Designing a minibinder for a SnoaL-like protein

A phenylalanine on a beta strand is the landmark of this site, which lies on a SnoaL-like domain-containing protein from Pseudomonadota. The binder is a miniprotein of 65 residues.

Target sequence: MQAADPLAVVQRFFRRAGTAQDVSEIAELVSEDVDWFVAGDLETVPWIGRKAGRAGAAQFYAQIREQLISERFEITTFVAQGERVLALGELASRVRRTGKLIESEFAFDFVVKNGLITRFRLFEDSFAVAAACA

Starting binder: DQKEKFEKATEEFKKYLKENGVDTKDDKAVLKALRKFVKEKGMSANVSLEDVDGEREITLYPPPY

Computed backbone of the complex, before any changes:
């Protein structure tokens, strides 16, 4: 049984995102009614936008793994209050197709209810992301 | 392999925390120590901090994004 603590769920989510062989294992921590959205240039950046359910969450990480090489991902701060968890940090990921580097600070914004992520937002430098994909 | 690499890195990081007197229940201090540790080792890693049955579990894992 998953721990009910929102911070623990989010930390488990990131660990699975980095280690799981099958992206469906990551999606097990997400509710079917999840409010999943990453804003940006939807025409240029293939992995962002709105995702539906566990399948959508799995698709997000499948696309990330297919299209990016992560060179650095550092969470510098967690802020947890009630059901809400923020993970703040910085990343550098190279786009496989273009060879260009995305460098950005980030904020992941989660809501966790009954051990499952019900809201997912990734805030990042969407201009830098789109430019690396172009 | 990458799994074995990160299991070894986890044990090394735990020793690092102990040697530097880092309070493992202070998430901010652990994250700050991690940044120094990975820079010194020339690696990219994140840490999962969970309380399981009253014990703090610390696990390093590769970048997720």
């Amino acid at each position: 049984m998953q721990a009910a603590d929102p911070l623990a769920v989010v930390q488990r989510f990131f660990r699975r995102a980095g280690t799981a062989q099958d992206v469906s294992e990551i999606a097990e921590l997400v509710s079917e009614d999840v409010d999943w959205f990453v804003a940006g240039d939807l025409e240029t950046v293939p992995w962002i936008g709105r995702k539906a359910g566990r399948a959508g969450a799995a698709q997000f990480y499948a696309q990330i793994r297919e299209q990016l090489i992560s060179e650095r991902f550092e969470i510098t701060t967690f802020v947890a209050q009630g059901e809400r968890v923020l993970a703040l940090g910085e990343l550098a990921s190279r786009v496989r197709r273009t060879g260009k580097l995305i460098e950005s600070e980030f904020a992941f914004d989660f809501v966790v209810k009954n051990g499952l992520i019900t809201r997912f937002r990734l805030f990042e430098d969407s201009f830098a992301v789109a430019a690396a994909c172009a | 392999d990458q799994k074995e690499k990160f299991e070894k890195a986890t044990e090394e990081f735990k020793k690092y925390l102990k040697e530097n007197g880092v309070d493992t229940k202070d998430d901010k201090a652990v994250l700050k120590a991690l940044r120094k540790f990975v820079k010194e080792k020339g690696m990219s890693a994140n840490v999962s901090l969970e309380d399981v049955d009253g014990e703090r579990e610390i696990t390093l894992y590769p970048p997720p994004y």

Nobody has measured binding here, and every structure and outcome below is a computed prediction. Each mutant is made from the working design, the best one so far, and is compared with it. Substitutions are always in the binder. At the outset, the model cannot place the binder on the target with confidence.

What happens with V38R in the second helix, plus S44T and Y65M in loops?

Result: The mutant ranks far better and becomes the working design. Binder R38 forms a salt bridge with target E74 and hydrogen bonds to the backbone of target I75. Binder T44 rests against target R72 and bonds to the backbone of target F73, the landmark phenylalanine. Binder M65 settles among target I64, F73, F108 and L122, while its backbone bonds to target S70. Flexible methionine may suit this hydrophobic pocket better than tyrosine, but no substitution can be credited alone.

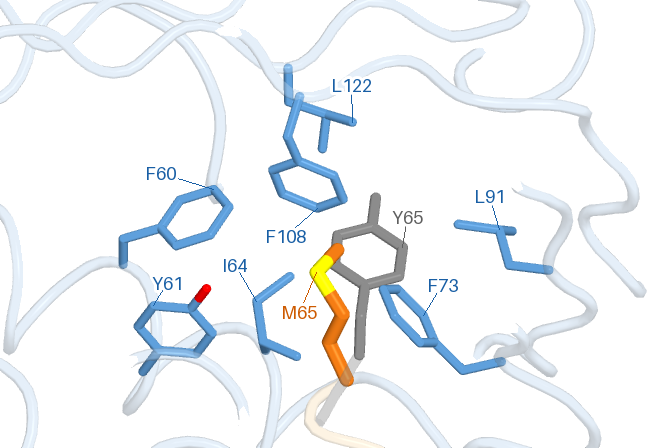
Y65M beside target I64, F73, F108 and L122, with the old side chain gray, the new one orange and target residues blue. In every panel, a dashed line is a polar contact in that particular model; the text goes by what most predictions agree on, which may be fewer bonds.

How does the design respond to S48P and D51E in the first strand, with P62E in the tail?

Result: It ranks far worse. Previously, binder S48 hydrogen bonded to target R15, binder D51 grazed target Q2, and binder P62 lay against target G18 and T19. Now no reliable placement emerges. Proline lacks a backbone NH and may disrupt the strand, while glutamate may fit poorly where the tail's ring packed.

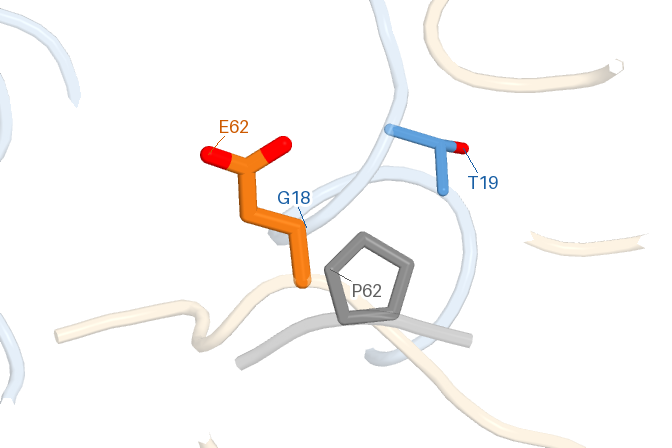
P62E with target G18 and T19.

What do R38F, T44S and the tail substitution P64D do together?

Result: By the model, binding is far less likely, and the binder's position becomes uncertain. Phenylalanine cannot reproduce arginine's polar bonds to target E74 and I75, and serine lacks the methyl group of the threonine that met target R72. Aspartate puts a charge where proline touched target F14, A17 and F73, probably a poor match for that nonpolar patch.

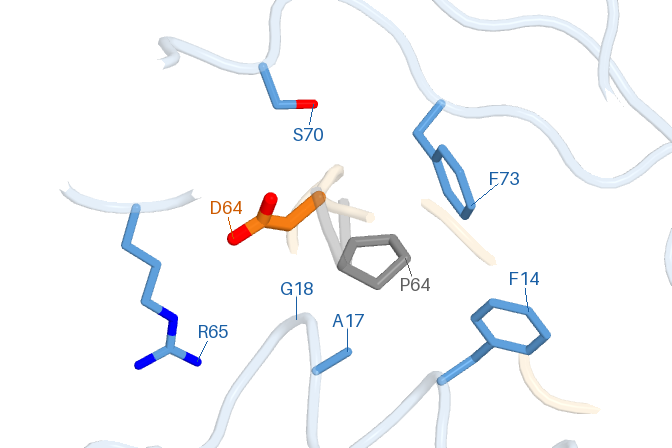
P64D with target F14, A17 and F73.

What follows from pairing N46D in the first strand with P64E?

Result: The pair ranks far worse, with no dependable predicted complex. Binder N46 had hydrogen bonded to the target backbone at F73 and I75. An amide both donates and accepts such bonds, whereas aspartate's side chain only accepts them. That loss, or the charge brought to the nonpolar patch around target F14, could be responsible.

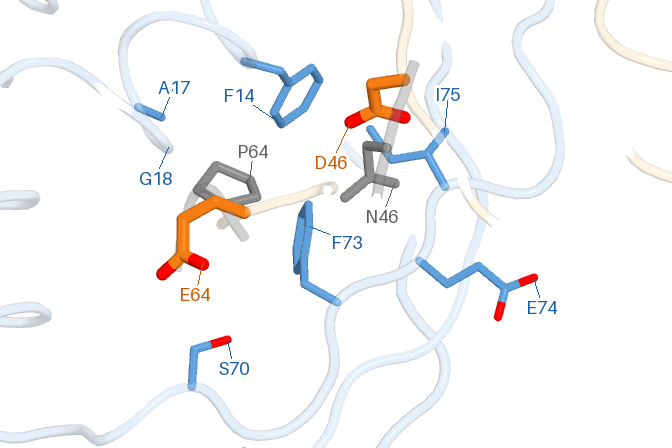
P64E and N46D with target F14, A17, F73 and I75.

How do the loop substitutions T44K and P64L fare?

Result: The model finds this mutant much less likely to bind. Binder K44 trades threonine's contacts with target R72 and F73 for a salt bridge to target E74, which binder R38 releases. Binder L64 lies against target S70 and E71, away from proline's patch. The binder shifts, losing its bond to target R15 and bringing its D27 near the like-charged target D5. Hydrophobicity alone may be insufficient at position 64.

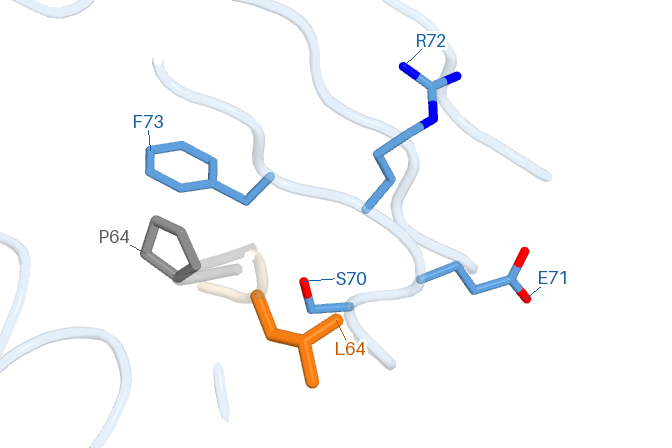
P64L with target S70, E71, R72 and F73, the old binder overlaid on the new pose.

What about L31Y in the second helix together with S48E?

Result: This combination ranks far better and is carried forward. Binder L31 only brushed the target, whereas the larger Y31 packs against target F78. Binder E48 replaces serine's hydrogen bond with salt bridges to target R12 and R15, and also touches target Q11. Binder E50 switches its salt bridge from target R15 to R12, and binder R38 loses its bridge to target E74. Aromatic packing and charge pairing may both contribute.

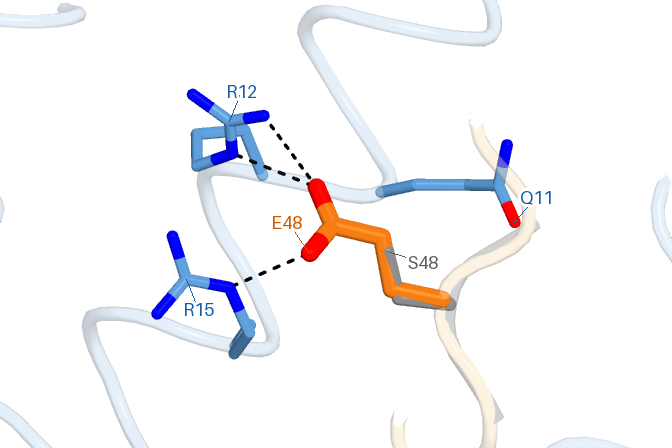
S48E with target Q11, R12 and R15.

What is the effect of T44Q plus L49H in the first strand?

Result: The ranking is far worse. Yet binder Q44 keeps threonine's contacts with target R72 and F73, and binder H49 keeps leucine's backbone hydrogen bond to target Q11. The contacts do not explain the drop.

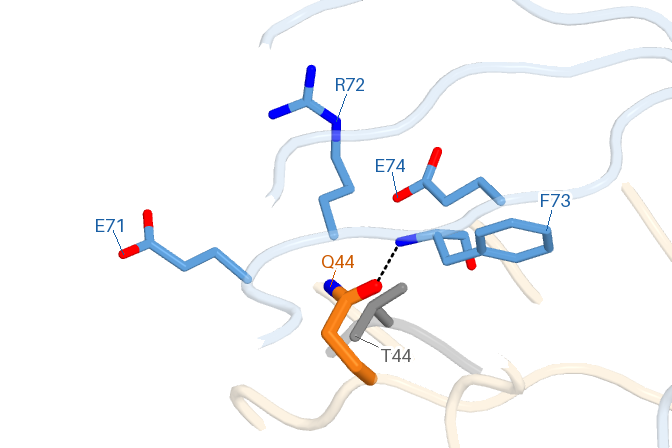
T44Q with target E71, R72, F73 and E74.

Where do R38Y and E48S leave the design?

Result: It is far less likely to bind, by the model, which no longer settles on a placement. Serine cannot form glutamate's salt bridges to target R12 and R15, and tyrosine may not reach the backbone of target I75 as arginine did. An earlier working design docked with S48, so the lost charge may not be the whole explanation.

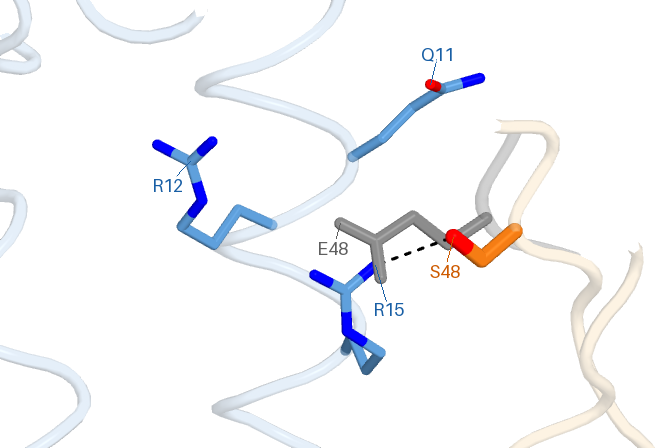
E48S with target Q11, R12 and R15.

What comes of K25F in a loop and R35K in the second helix?

Result: The mutant ranks better, and both substitutions join the working design. Neither position makes lasting contact with the target, before or after. Binder Y31 gains packing against target T76, which could reflect an indirect adjustment of the helix, but the contacts offer no direct explanation.

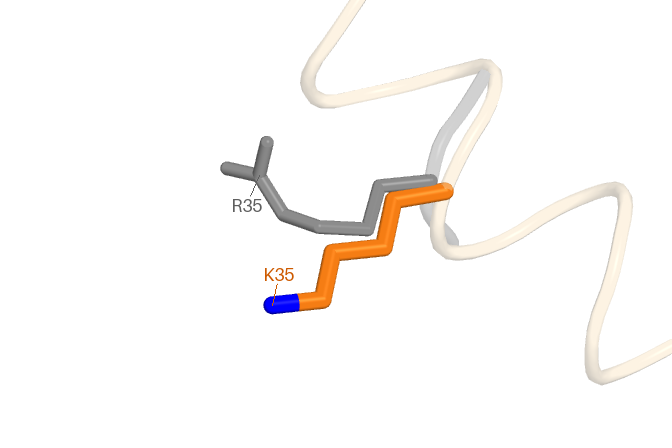
R35K, with no target residue near enough to draw.

How does the model treat E50A in the first strand and Y61G in the second?

Result: It ranks them far worse and cannot dock the mutant reliably. Alanine removes the charge that paired with target R12, and glycine removes the ring that lay against target F14 and R15. Glycine's flexibility may also loosen the strand.

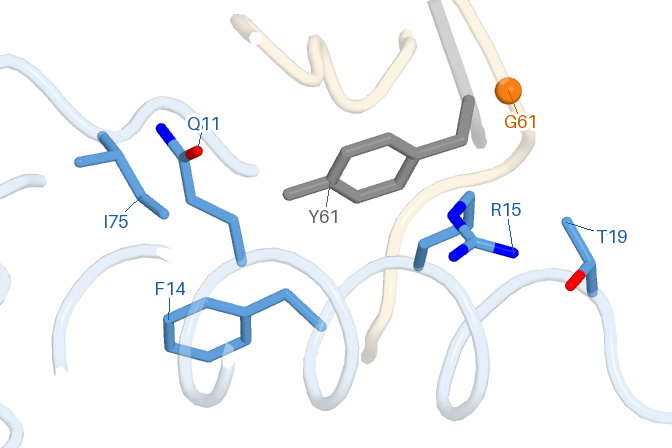
Binder substitution Y61G with target Q11, F14, R15 and T19.

What happens when Y31H, R38L and E48K are combined?

Result: Predicted binding becomes much less likely, and the pose is uncertain. Histidine offers a smaller, more polar ring to target T76 and F78, and leucine's side chain cannot hydrogen bond to target I75. Lysine puts a positive charge where glutamate paired with target R12 and R15, so repulsion is plausible.

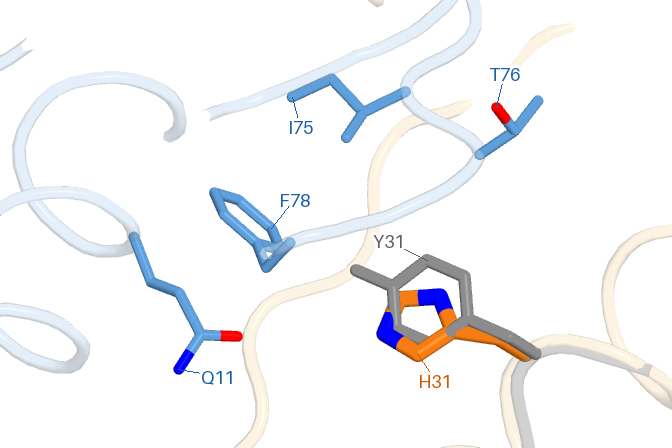
Y31H with target T76 and F78, the mutant overlaid on the earlier design's pose.

How do N46L and L49I, both in the first strand, perform?

Result: They rank far worse, leaving no trustworthy placement. Leucine is close to asparagine in size but lacks the amide to bond with the target backbone at F73 and I75. Binder L49 met target Q11 through its backbone, which isoleucine could in principle also do. This suggests that N46L matters more, though it is not tested alone.

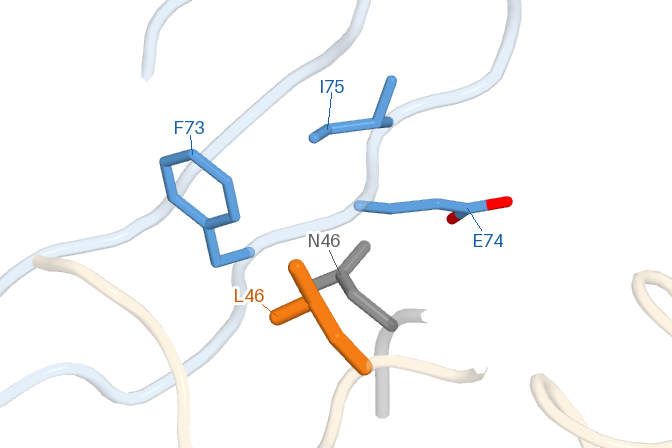
N46L with target F73, E74 and I75.

What do Y61Q and M65I do near the binder's end?

Result: By the model, the mutant is far less likely to bind and has no well-defined position. Glutamine gives up the aromatic surface that met target F14 and R15. Binder M65 had reached among target Y61, I64, F73 and F108, and the shorter, branched isoleucine may fit that pocket poorly despite being hydrophobic.

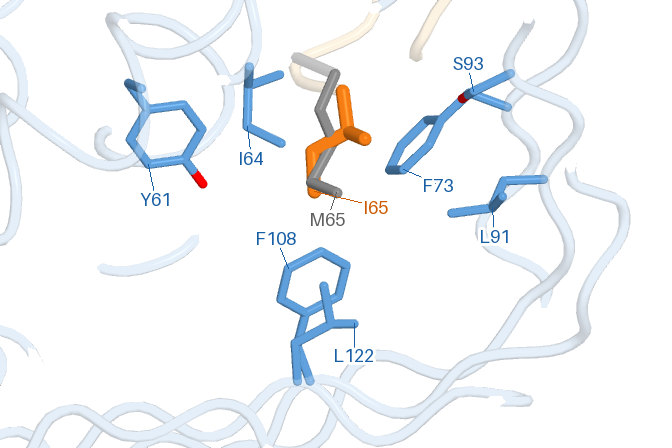
M65I with target Y61, I64, F73 and F108.

What if L49A accompanies P64T?

Result: This mutant ranks far worse. Binder A49 retains the backbone bond to target Q11, but binder T64 touches target S70 instead of F14, A17 and F73. Binder T44 slips from target R72 and F73 to E74, and binder P62 leaves target G18. A regained salt bridge from binder R38 to target E74 does not compensate. Proline's rigid ring may help hold the tail in place.

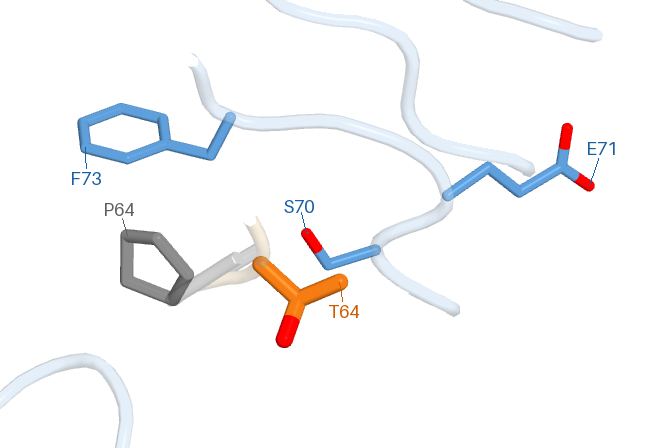
P64T with target S70, E71 and F73, the old binder overlaid on the new pose.

How do the neighboring loop substitutions M43S and T44E compare with the working design?

Result: They rank worse. Binder M43 had only skimmed target E74, and serine makes no regular contact. Binder E44 merely grazes target F73, losing threonine's hydrogen bond there and its packing against target R72. Binder E48 also stops packing against target R12. Placing an acid near target R72 yields no salt bridge in this case.

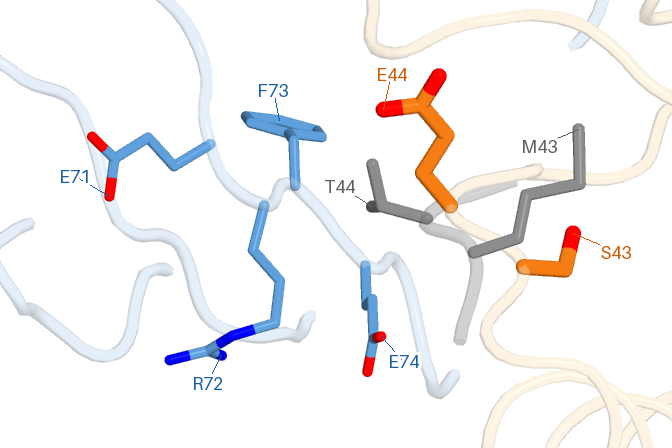
T44E and M43S with target E71, R72, F73 and E74.

What follows from Y31N with E50L?

Result: The model rates binding as less likely. Binder N31 loses tyrosine's hold on target T76 and F78. Binder L50 touches target A8 instead of pairing with target R12, and binder E48 loses that arginine too. Binder R38 regains its salt bridge and binder P63 meets target F73, but these gains apparently do not offset the losses.

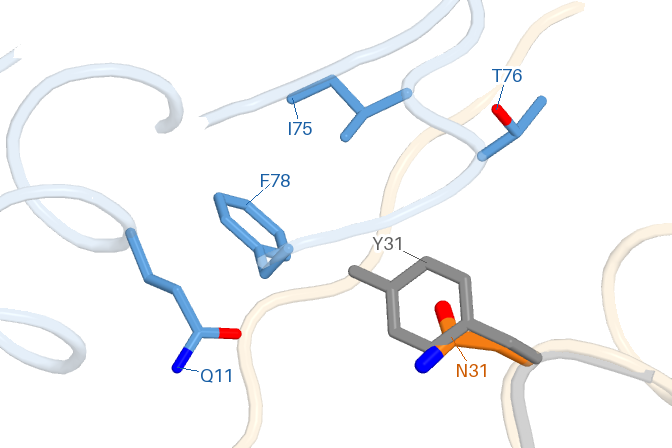
Y31N with target I75, T76 and F78.

What do N46V and the second-strand substitution T59Y bring?

Result: The design ranks far worse. Binder V46 packs against target F73 but cannot make asparagine's hydrogen bonds, while position 59 only grazes target R15 with either side chain. Binder R38 and T44 lose their bonds to target I75 and F73, the threonine bonding to target E71 instead, and binder Y31 leaves target F78. The asparagine may therefore help align the binder along this strand.

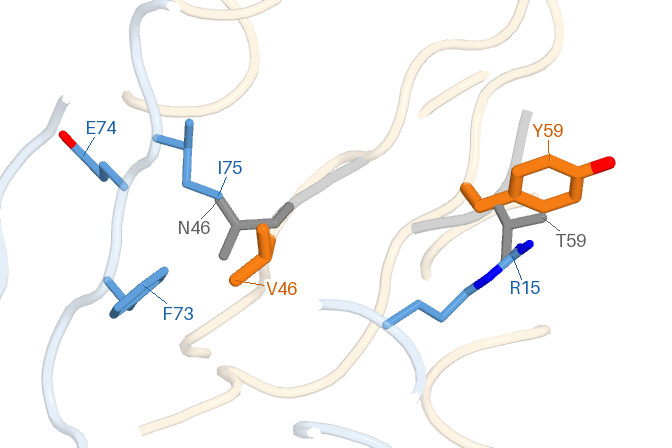
N46V and T59Y with target R15, F73, E74 and I75.

The best design overall carries K25F, L31Y, R35K, V38R, S44T, S48E and Y65M. It ranks far better than the start, and its interface is predicted with confidence.

Final binder: DQKEKFEKATEEFKKYLKENGVDTFDDKAVYKALKKFRKEKGMTANVELEDVDGEREITLYPPPM

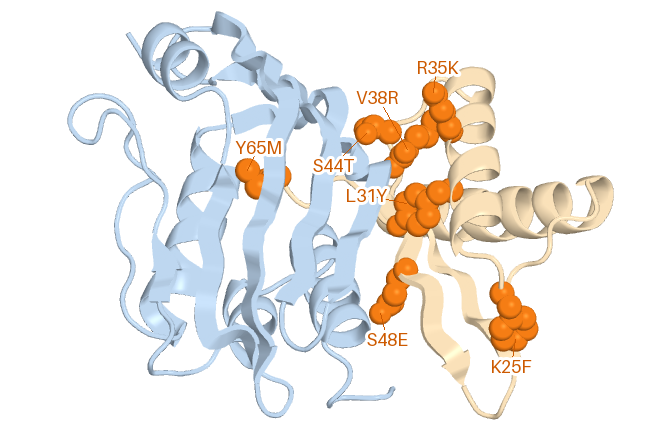
The final complex, with the target pale blue, the binder pale orange and side chains that differ from the start as orange spheres.

What does this target want from a binder? Because the substitutions come in groups, individual roles remain inferences. Along the target backbone at F73 and I75, the predictions favor hydrogen-bonding side chains: arginine at binder position 38, threonine at 44 and asparagine at 46. Opposite target R12 and R15, they favor glutamates at binder positions 48 and 50.

For packing, they favor binder Y31 against target T76 and F78, and binder Y61 against target F14 and R15. In the tail, they favor prolines at binder positions 62 and 64, followed by a flexible methionine at 65 in the pocket beside target F73. They argue against proline or positive charge at binder position 48, replacing the amide at 46 or the proline at 64, shrinking the aromatic side chains, and trading hydrogen bonds to the target backbone for a salt bridge with target E74.